The target is glutathione gamma-glutamylcysteinyltransferase.

Target sequence: MTADDVKKGGMTLAQLSALLSSHNNVSAQATHASDLPLDAFRKLLRTNVASPSDRLLVNYNRPEVGQQGGGHISPVAAYSQLTDRALVMDVARYRYPASWVAVPDLWRAALAVDSASGLSRGVVVVRAAGGGGVVAQAPVHAVVGRR

Starting minibinder sequence: EAFSPESLIKSDPKDAKTFEKILAGKLSPDSPEFKKFAESVKAKLLKKPGSEIFAFAAYLFDLAFLAKANGDEAKYAALKGLYSLIFPDIPFSN

A model of the two together, with the target as the first chain:
Amino acid sequence: MTADDVKKGGMTLAQLSALLSSHNNVSAQATHASDLPLDAFRKLLRTNVASPSDRLLVNYNRPEVGQQGGGHISPVAAYSQLTDRALVMDVARYRYPASWVAVPDLWRAALAVDSASGLSRGVVVVRAAGGGGVVAQAPVHAVVGRR
Amino acid sequence: EAFSPESLIKSDPKDAKTFEKILAGKLSPDSPEFKKFAESVKAKLLKKPGSEIFAFAAYLFDLAFLAKANGDEAKYAALKGLYSLIFPDIPFSN
Repeated sequence: MTADDVKKGGMTLAQLSALLSSHNNVSAQATHASDLPLDAFRKLLRTNVASPSDRLLVNYNRPEVGQQGGGHISPVAAYSQLTDRALVMDVARYRYPASWVAVPDLWRAALAVDSASGLSRGVVVVRAAGGGGVVAQAPVHAVVGRR
Repeated sequence: EAFSPESLIKSDPKDAKTFEKILAGKLSPDSPEFKKFAESVKAKLLKKPGSEIFAFAAYLFDLAFLAKANGDEAKYAALKGLYSLIFPDIPFSN
């Protein structure tokens, strides 16, 4: 996979993980959805979104969650156990707002095979490796202070 | 250690009392008391890490849908209204 191939076809899960791991103060652990049973995905959601130092990114196929386009990467900001829904924060919010996505649908969207790699999409757990790194997310003030 | 949305509200006894009215479906989202409560909670949330802010959103979302599952439409409407006042940029339903 060349740099030009990445630019044309988007970013694979492995390329995302490598990109994130190239940053100081960040560690990234990628898991393909083909290796992540639905109940294990729920466990990641419960554990990761509760942690102030961890972020969960999902690499998924947009049509599987009712969106136009192809592969996309978004952070998950919250999980509702009662409704089994995950709050997906699209980093390009002017295209799609934040939305509560049914977890089986999000997981299925992450199972979609990425033609650039021949492997499923998946998740990346990102951790601050030291001194105050946080994964870039939508500004919190934009979601709370809007009124 | 673990964030408690209830503790954030209960940190102010006046807010705790207002929240009980909201949960009882006895306070309109259009009322000044309701709006003042929403602003008080927003002010506290702006001082919290993003993870706790989003945990609070999930807390309200869960309470609202529990009320709906129990057939308590007044409580559901009040909690949906509260959610919309605090989190105008996160749609309550898809």

Every structure and outcome here comes from computation, and no affinity has been measured.

The first candidate puts leucine in place of Asp89, a binder loop residue resting against the target's Arg146. With this edit, the binder is predicted to grip the target far worse, and the starting sequence remains the working design. No reliable bound arrangement emerges. Losing a negative charge near arginine may matter, but the contacts cannot settle the cause.

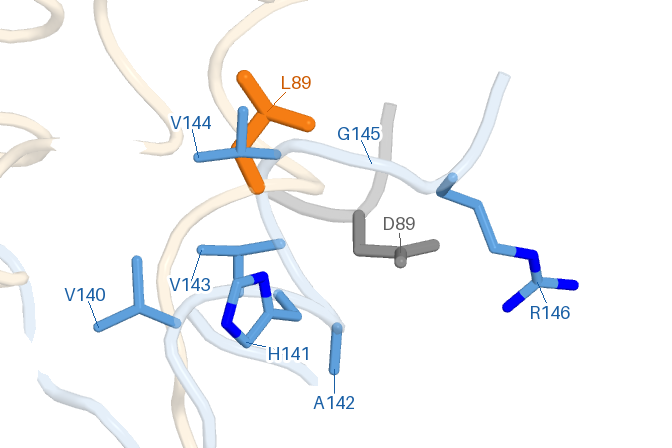
Leucine (orange) in place of Asp89 (gray), overlaid on the earlier pose beside target residues Val140 to Arg146 (blue). The close-ups each come from a single predicted structure, whose polar contacts are dashed; the discussion ignores those that don't recur across predictions.

Next comes histidine in place of Ser51, which sits in the binder's fourth helix and only grazes the target's Val49, Ser51 and Pro52. After this edit, the binder is expected to hold on more tightly, and the candidate becomes the working design. Histidine lies against target Pro52, probably because its ring reaches further and offers proline a flat surface.

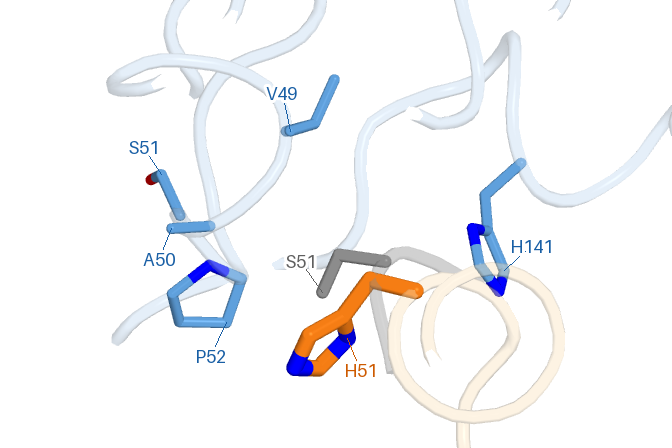
Histidine in place of binder Ser51, near target Val49, Ser51 and Pro52.

Phenylalanine goes in place of Ile90, a binder loop residue touching the target's Leu87. The predicted binding verdict is unfavorable, so isoleucine stays. Phenylalanine still meets Leu87, and the contacts leave the decline unexplained, though a broad ring may fit less comfortably.

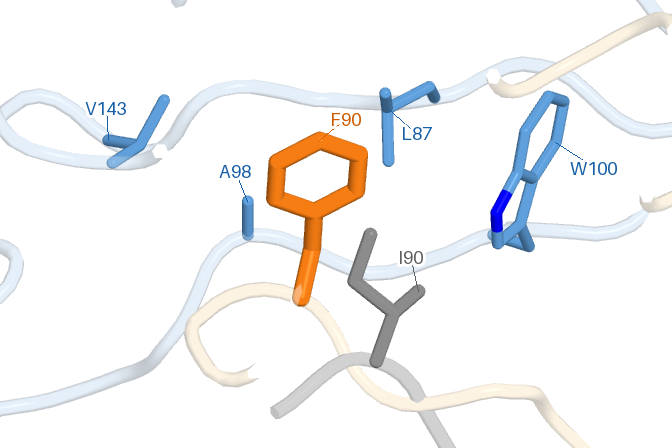
Phenylalanine in place of Ile90, with target Leu87, Trp100 and Val143.

Another candidate has leucine in place of Asp62, which hydrogen-bonds from the binder's fourth helix to target Ser80 and also touches Leu82. With leucine, the modelled grip is much worse, and the edit is dropped. The binder finds no dependable pose. Leucine is similar in size but cannot accept a hydrogen bond from serine, a likely cause.

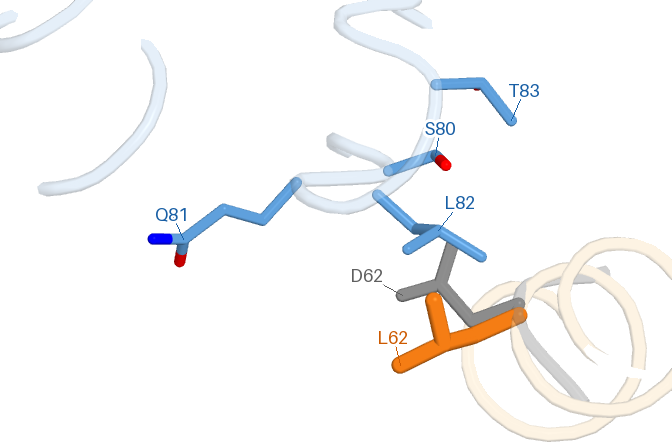
Leucine in place of Asp62, overlaid on the earlier pose beside target Ser80 and Leu82.

Alanine goes in place of Pro91, a binder loop residue lying against target Pro97. Afterward, the binder is predicted to hold on about as tightly as the working design, which keeps its proline. Alanine touches target Pro97 and Ser99 and forms a backbone-to-backbone hydrogen bond with Ala98, while binder Asp89 gains contact with target Ala142. Alanine has the backbone NH that proline lacks, but a more flexible loop may offset the added contacts.

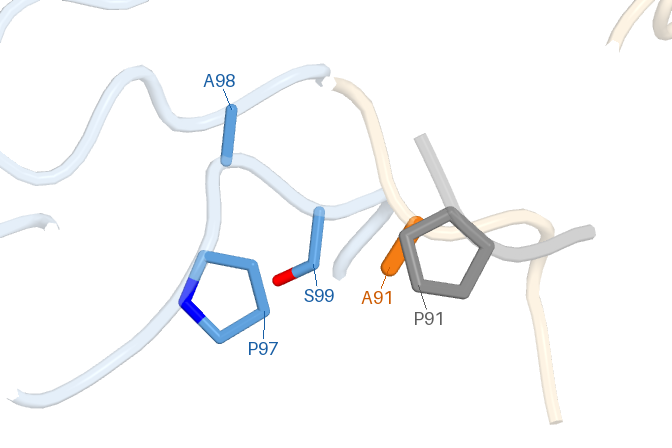
Alanine in place of Pro91, with target Pro97, Ala98 and Ser99.

Next is threonine in place of Phe54, whose ring extends from the binder's fourth helix to target Ala77, Leu87 and Met89. Here the computed verdict is strongly unfavorable, and phenylalanine stays. Threonine hydrogen-bonds to the backbone of target Ala77 and touches Leu87 and Val140, but loses Met89. Elsewhere, binder Ala58 and Pro88 gain contacts, while Asp62 and Pro91 lose their hold on target Leu82 and Pro97. A small polar side chain probably underfills this hydrophobic patch.

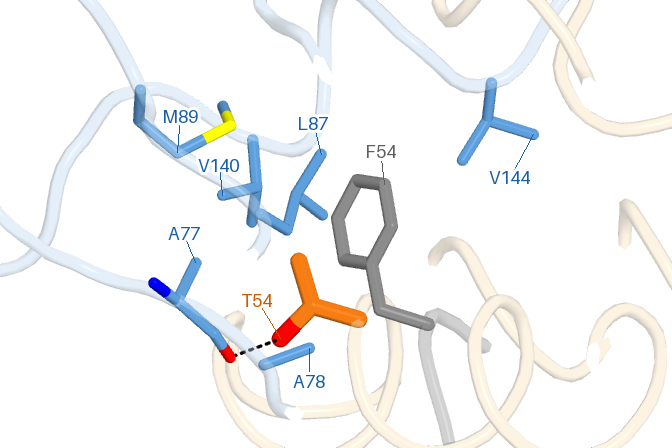
Threonine in place of Phe54, with target Ala77, Leu87, Met89 and Val140.

A paired candidate puts glutamine in place of that same Phe54 and leucine in place of Phe61, which touches target Ser80, Thr83, Arg85 and Trp100 from further along the helix. With both edits, the predicted grip is far worse, and neither is kept. No convincing complex forms. Removing both rings plausibly costs much buried surface, though their shares cannot be separated.

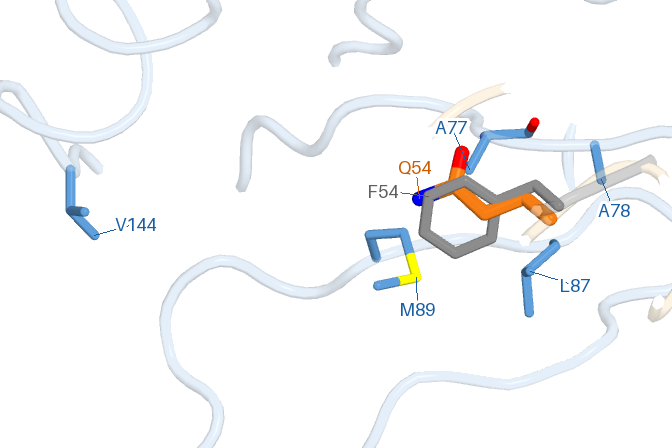
Glutamine in place of Phe54, near target Ala77, Leu87 and Met89.

Asparagine goes in place of Asp62, the binder's hydrogen-bond partner for target Ser80. After this edit, the binder is expected to hold on more loosely, so the working design stands. The hydrogen bond and the contact with target Leu82 survive, but the close fit against Ser80 does not. A neutral amide is probably a weaker acceptor than the charged carboxylate.

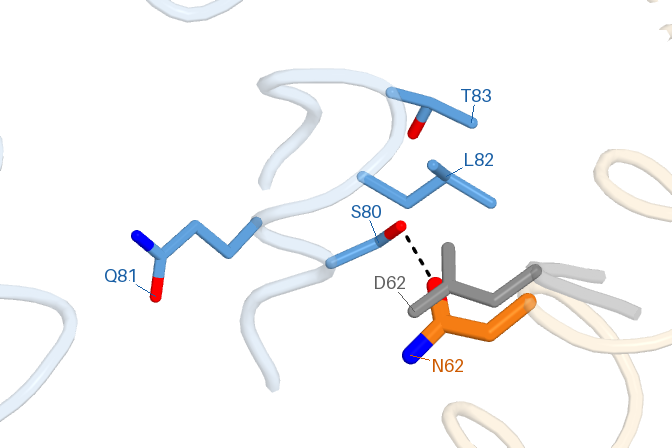
Asparagine in place of Asp62, beside target Ser80 and Leu82.

Serine in place of Asp62 shortens the side chain facing target Ser80 and Leu82. The modelled verdict is heavily unfavorable, and the candidate is set aside. Serine keeps the same contacts as asparagine, so these do not explain the larger loss. Reach may matter as well as charge.

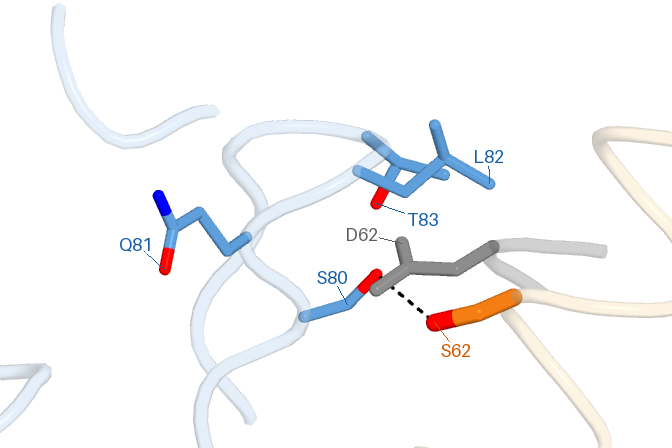
Serine in place of Asp62, beside target Ser80 and Leu82.

Alanine in place of Asp62 leaves just a methyl group toward the same target residues. With alanine, the binder is predicted to grip much worse, and aspartate stays. The binding pose is uncertain, as with leucine. Both polar replacements keep a pose and both nonpolar ones lose it, suggesting that the hydrogen bond helps locate the binder.

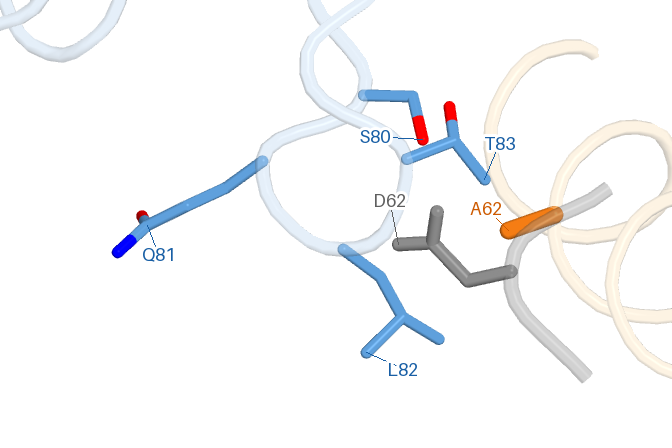
Alanine in place of Asp62, near target Ser80 and Leu82.

Leucine goes in place of binder Gly50, which brushes target His141, together with serine in place of Ile90, which contacts target Leu87. After these edits, the expected hold is far looser, and both are discarded. The model gives no trustworthy placement. Crowding at position 50 or lost hydrophobic contact at position 90 could each be responsible.

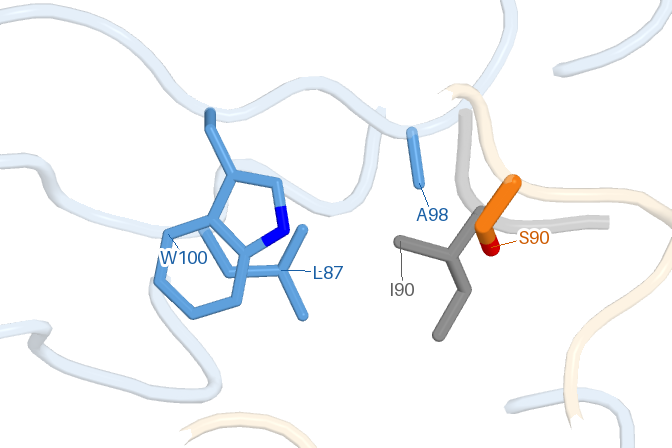
Serine in place of Ile90, overlaid on the earlier pose near target Leu87, Ala98 and Trp100.

Another pair puts lysine in place of Phe54, over target Ala77, Leu87 and Met89, and phenylalanine in place of Pro91, beside target Pro97. The predicted verdict is strongly unfavorable, leaving the working design unchanged. No clear docking arrangement appears. Burying a charge in a hydrophobic patch is a plausible cost, although the loop edit may contribute.

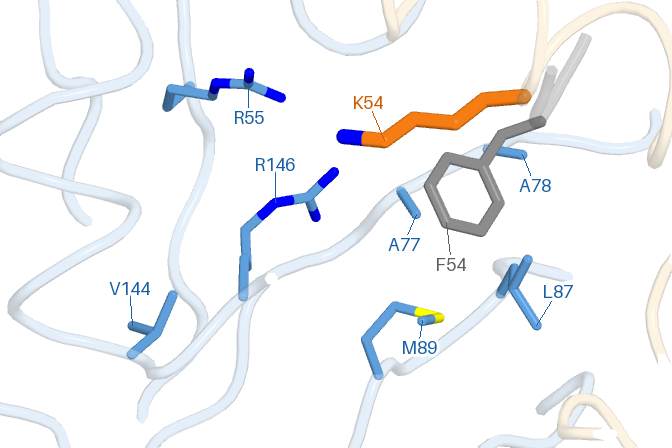
Lysine in place of Phe54, near target Ala77, Leu87 and Met89.

In the binder's loop, isoleucine goes in place of both Asp89 and Phe92. In the working design, the former only skims target Ala98 and Arg147, and the latter skims Trp100. With this pair, the computed grip is better, and both edits enter the working design. Ile89 settles against target Ala142 and Val143, Ile92 remains marginal to Trp100, and binder Pro88 gains contact with target Gly145. The new nonpolar contacts may help, but neither edit is isolated. Since leucine at position 89 fared badly in the starting sequence, side-chain shape or the accompanying edits probably matter beyond hydrophobicity.

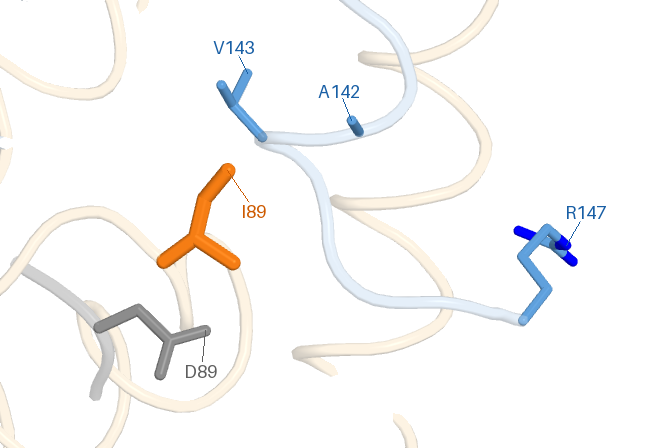
Isoleucine in place of Asp89, with target Ala142, Val143 and Arg147.

Glutamine then goes in place of Ile92, which has only slight contact with target Trp100. After this edit, the binder is predicted to hold on much more loosely, so isoleucine stays. A well-defined pose is lost. So faint a contact hardly explains this; a nonpolar residue here may help shape the binder's loop.

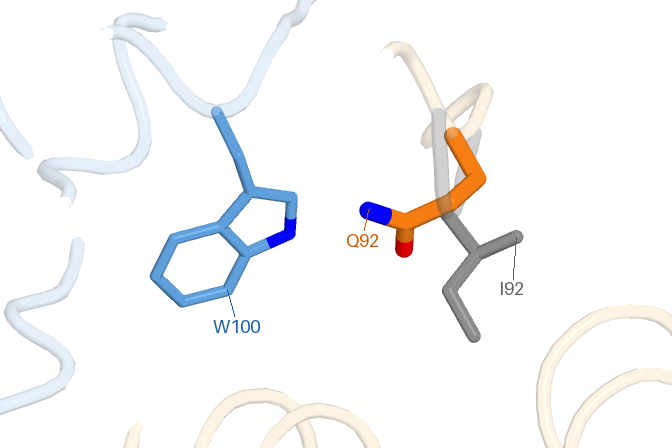
Glutamine in place of Ile92, near target Trp100.

Next comes methionine in place of Phe65, which meets target Thr83 from the binder's fourth helix. The modelled verdict is favorable, and methionine joins the working design. It touches the same Thr83, so the contacts do not account for the gain. A flexible chain may follow this target loop more easily than a rigid ring.

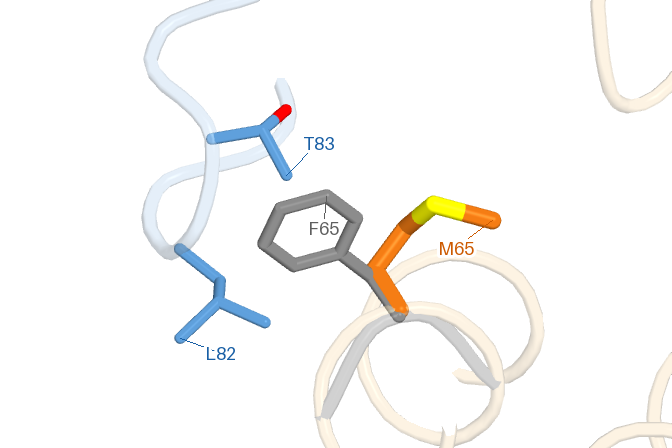
Methionine in place of Phe65, beside target Leu82 and Thr83.

Methionine also goes in place of Phe61, which contacts target Ser80, Thr83, Arg85 and Trp100. With this edit, the predicted grip is worse, and phenylalanine is retained. Methionine loses Arg85 while keeping the others. Binder Ser93 gains a hydrogen bond to that arginine, but binder Ile53 loses target Val144. An aromatic face likely suits the flat groups of arginine and tryptophan better.

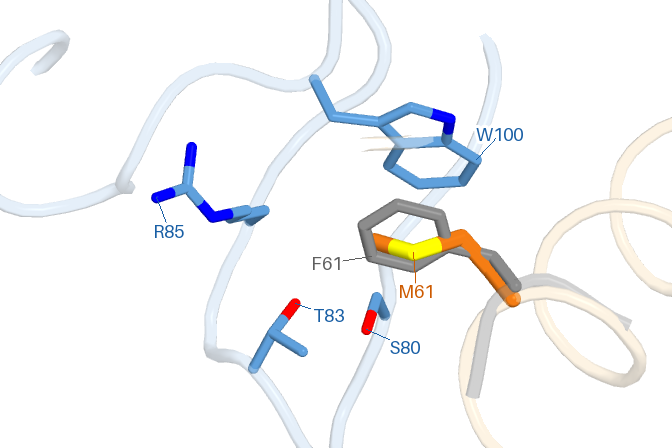
Methionine in place of Phe61, with target Ser80, Thr83, Arg85 and Trp100.

Isoleucine goes in place of Leu46, which touches target His141 and Val144 from the binder's third helix. Afterward, the expected hold is about as tight as before, and the working design keeps leucine. Isoleucine retains only Val144, suggesting that the His141 contact contributes little.

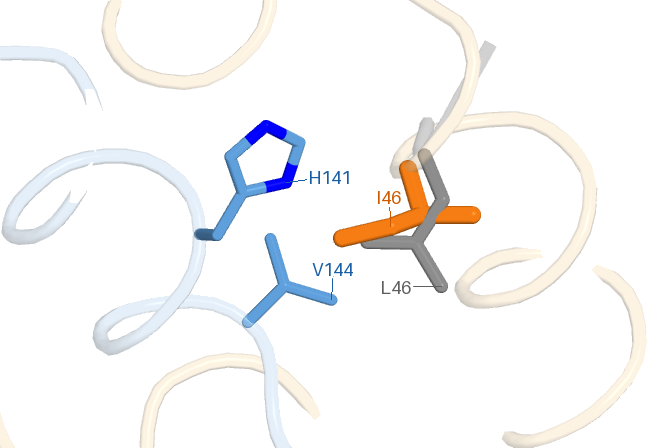
Isoleucine in place of Leu46, with target His141 and Val144.

Tryptophan goes in place of Phe87, a binder loop residue now just brushing target Val143 and Val144. The computed verdict is unfavorable, and the edit is not kept. Tryptophan makes no consistent target contact, while binder Ile53 loses target Val144 and binder Ile89 loses target Ala142. The larger ring may disturb its neighbors' fit.

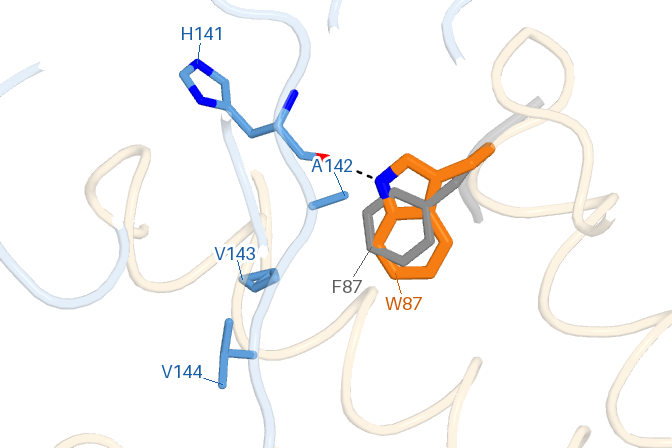
Tryptophan in place of Phe87, near target His141 to Val144.

The best design overall carries His51, Met65, Ile89 and Ile92. It is predicted to bind far better than the start, with a confidently modelled interface.

Final sequence: EAFSPESLIKSDPKDAKTFEKILAGKLSPDSPEFKKFAESVKAKLLKKPGHEIFAFAAYLFDLAMLAKANGDEAKYAALKGLYSLIFPIIPISN

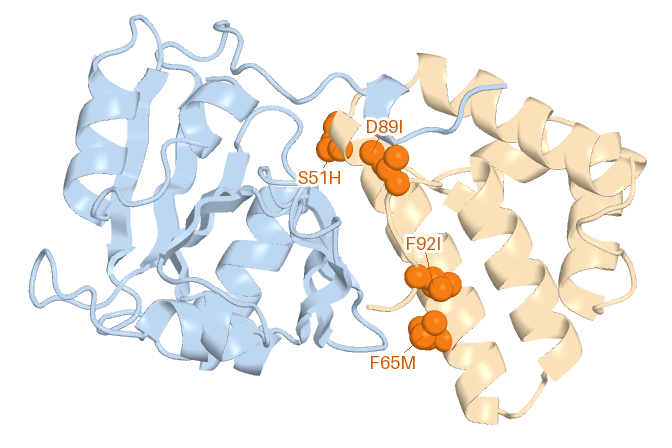
The final complex, with the target pale blue, the binder pale orange and the changed side chains as orange spheres.

For this target, the predictions favor a largely hydrophobic face around a well-placed polar anchor. On the binder's fourth helix, that means phenylalanine at 54 over target Ala77, Leu87 and Met89, phenylalanine at 61 against target Arg85 and Trp100, and aspartate at 62 bonding to target Ser80. Histidine at 51 suits target Pro52, and methionine at 65 suits target Thr83. Binder Tyr83 also hydrogen-bonds to target Trp100, though it is never varied.

In the binder's loop, the predictions favor isoleucines at 89 and 92 together, with Ile89 against target Ala142 and Val143, and isoleucine at 90 against target Leu87. Binder positions 46 and 91 tolerate the modest edits tried. The predictions argue against polar residues at 54 or 92, any tested replacement for Asp62, giving up the ring at 61, and extra bulk at 87 or 90.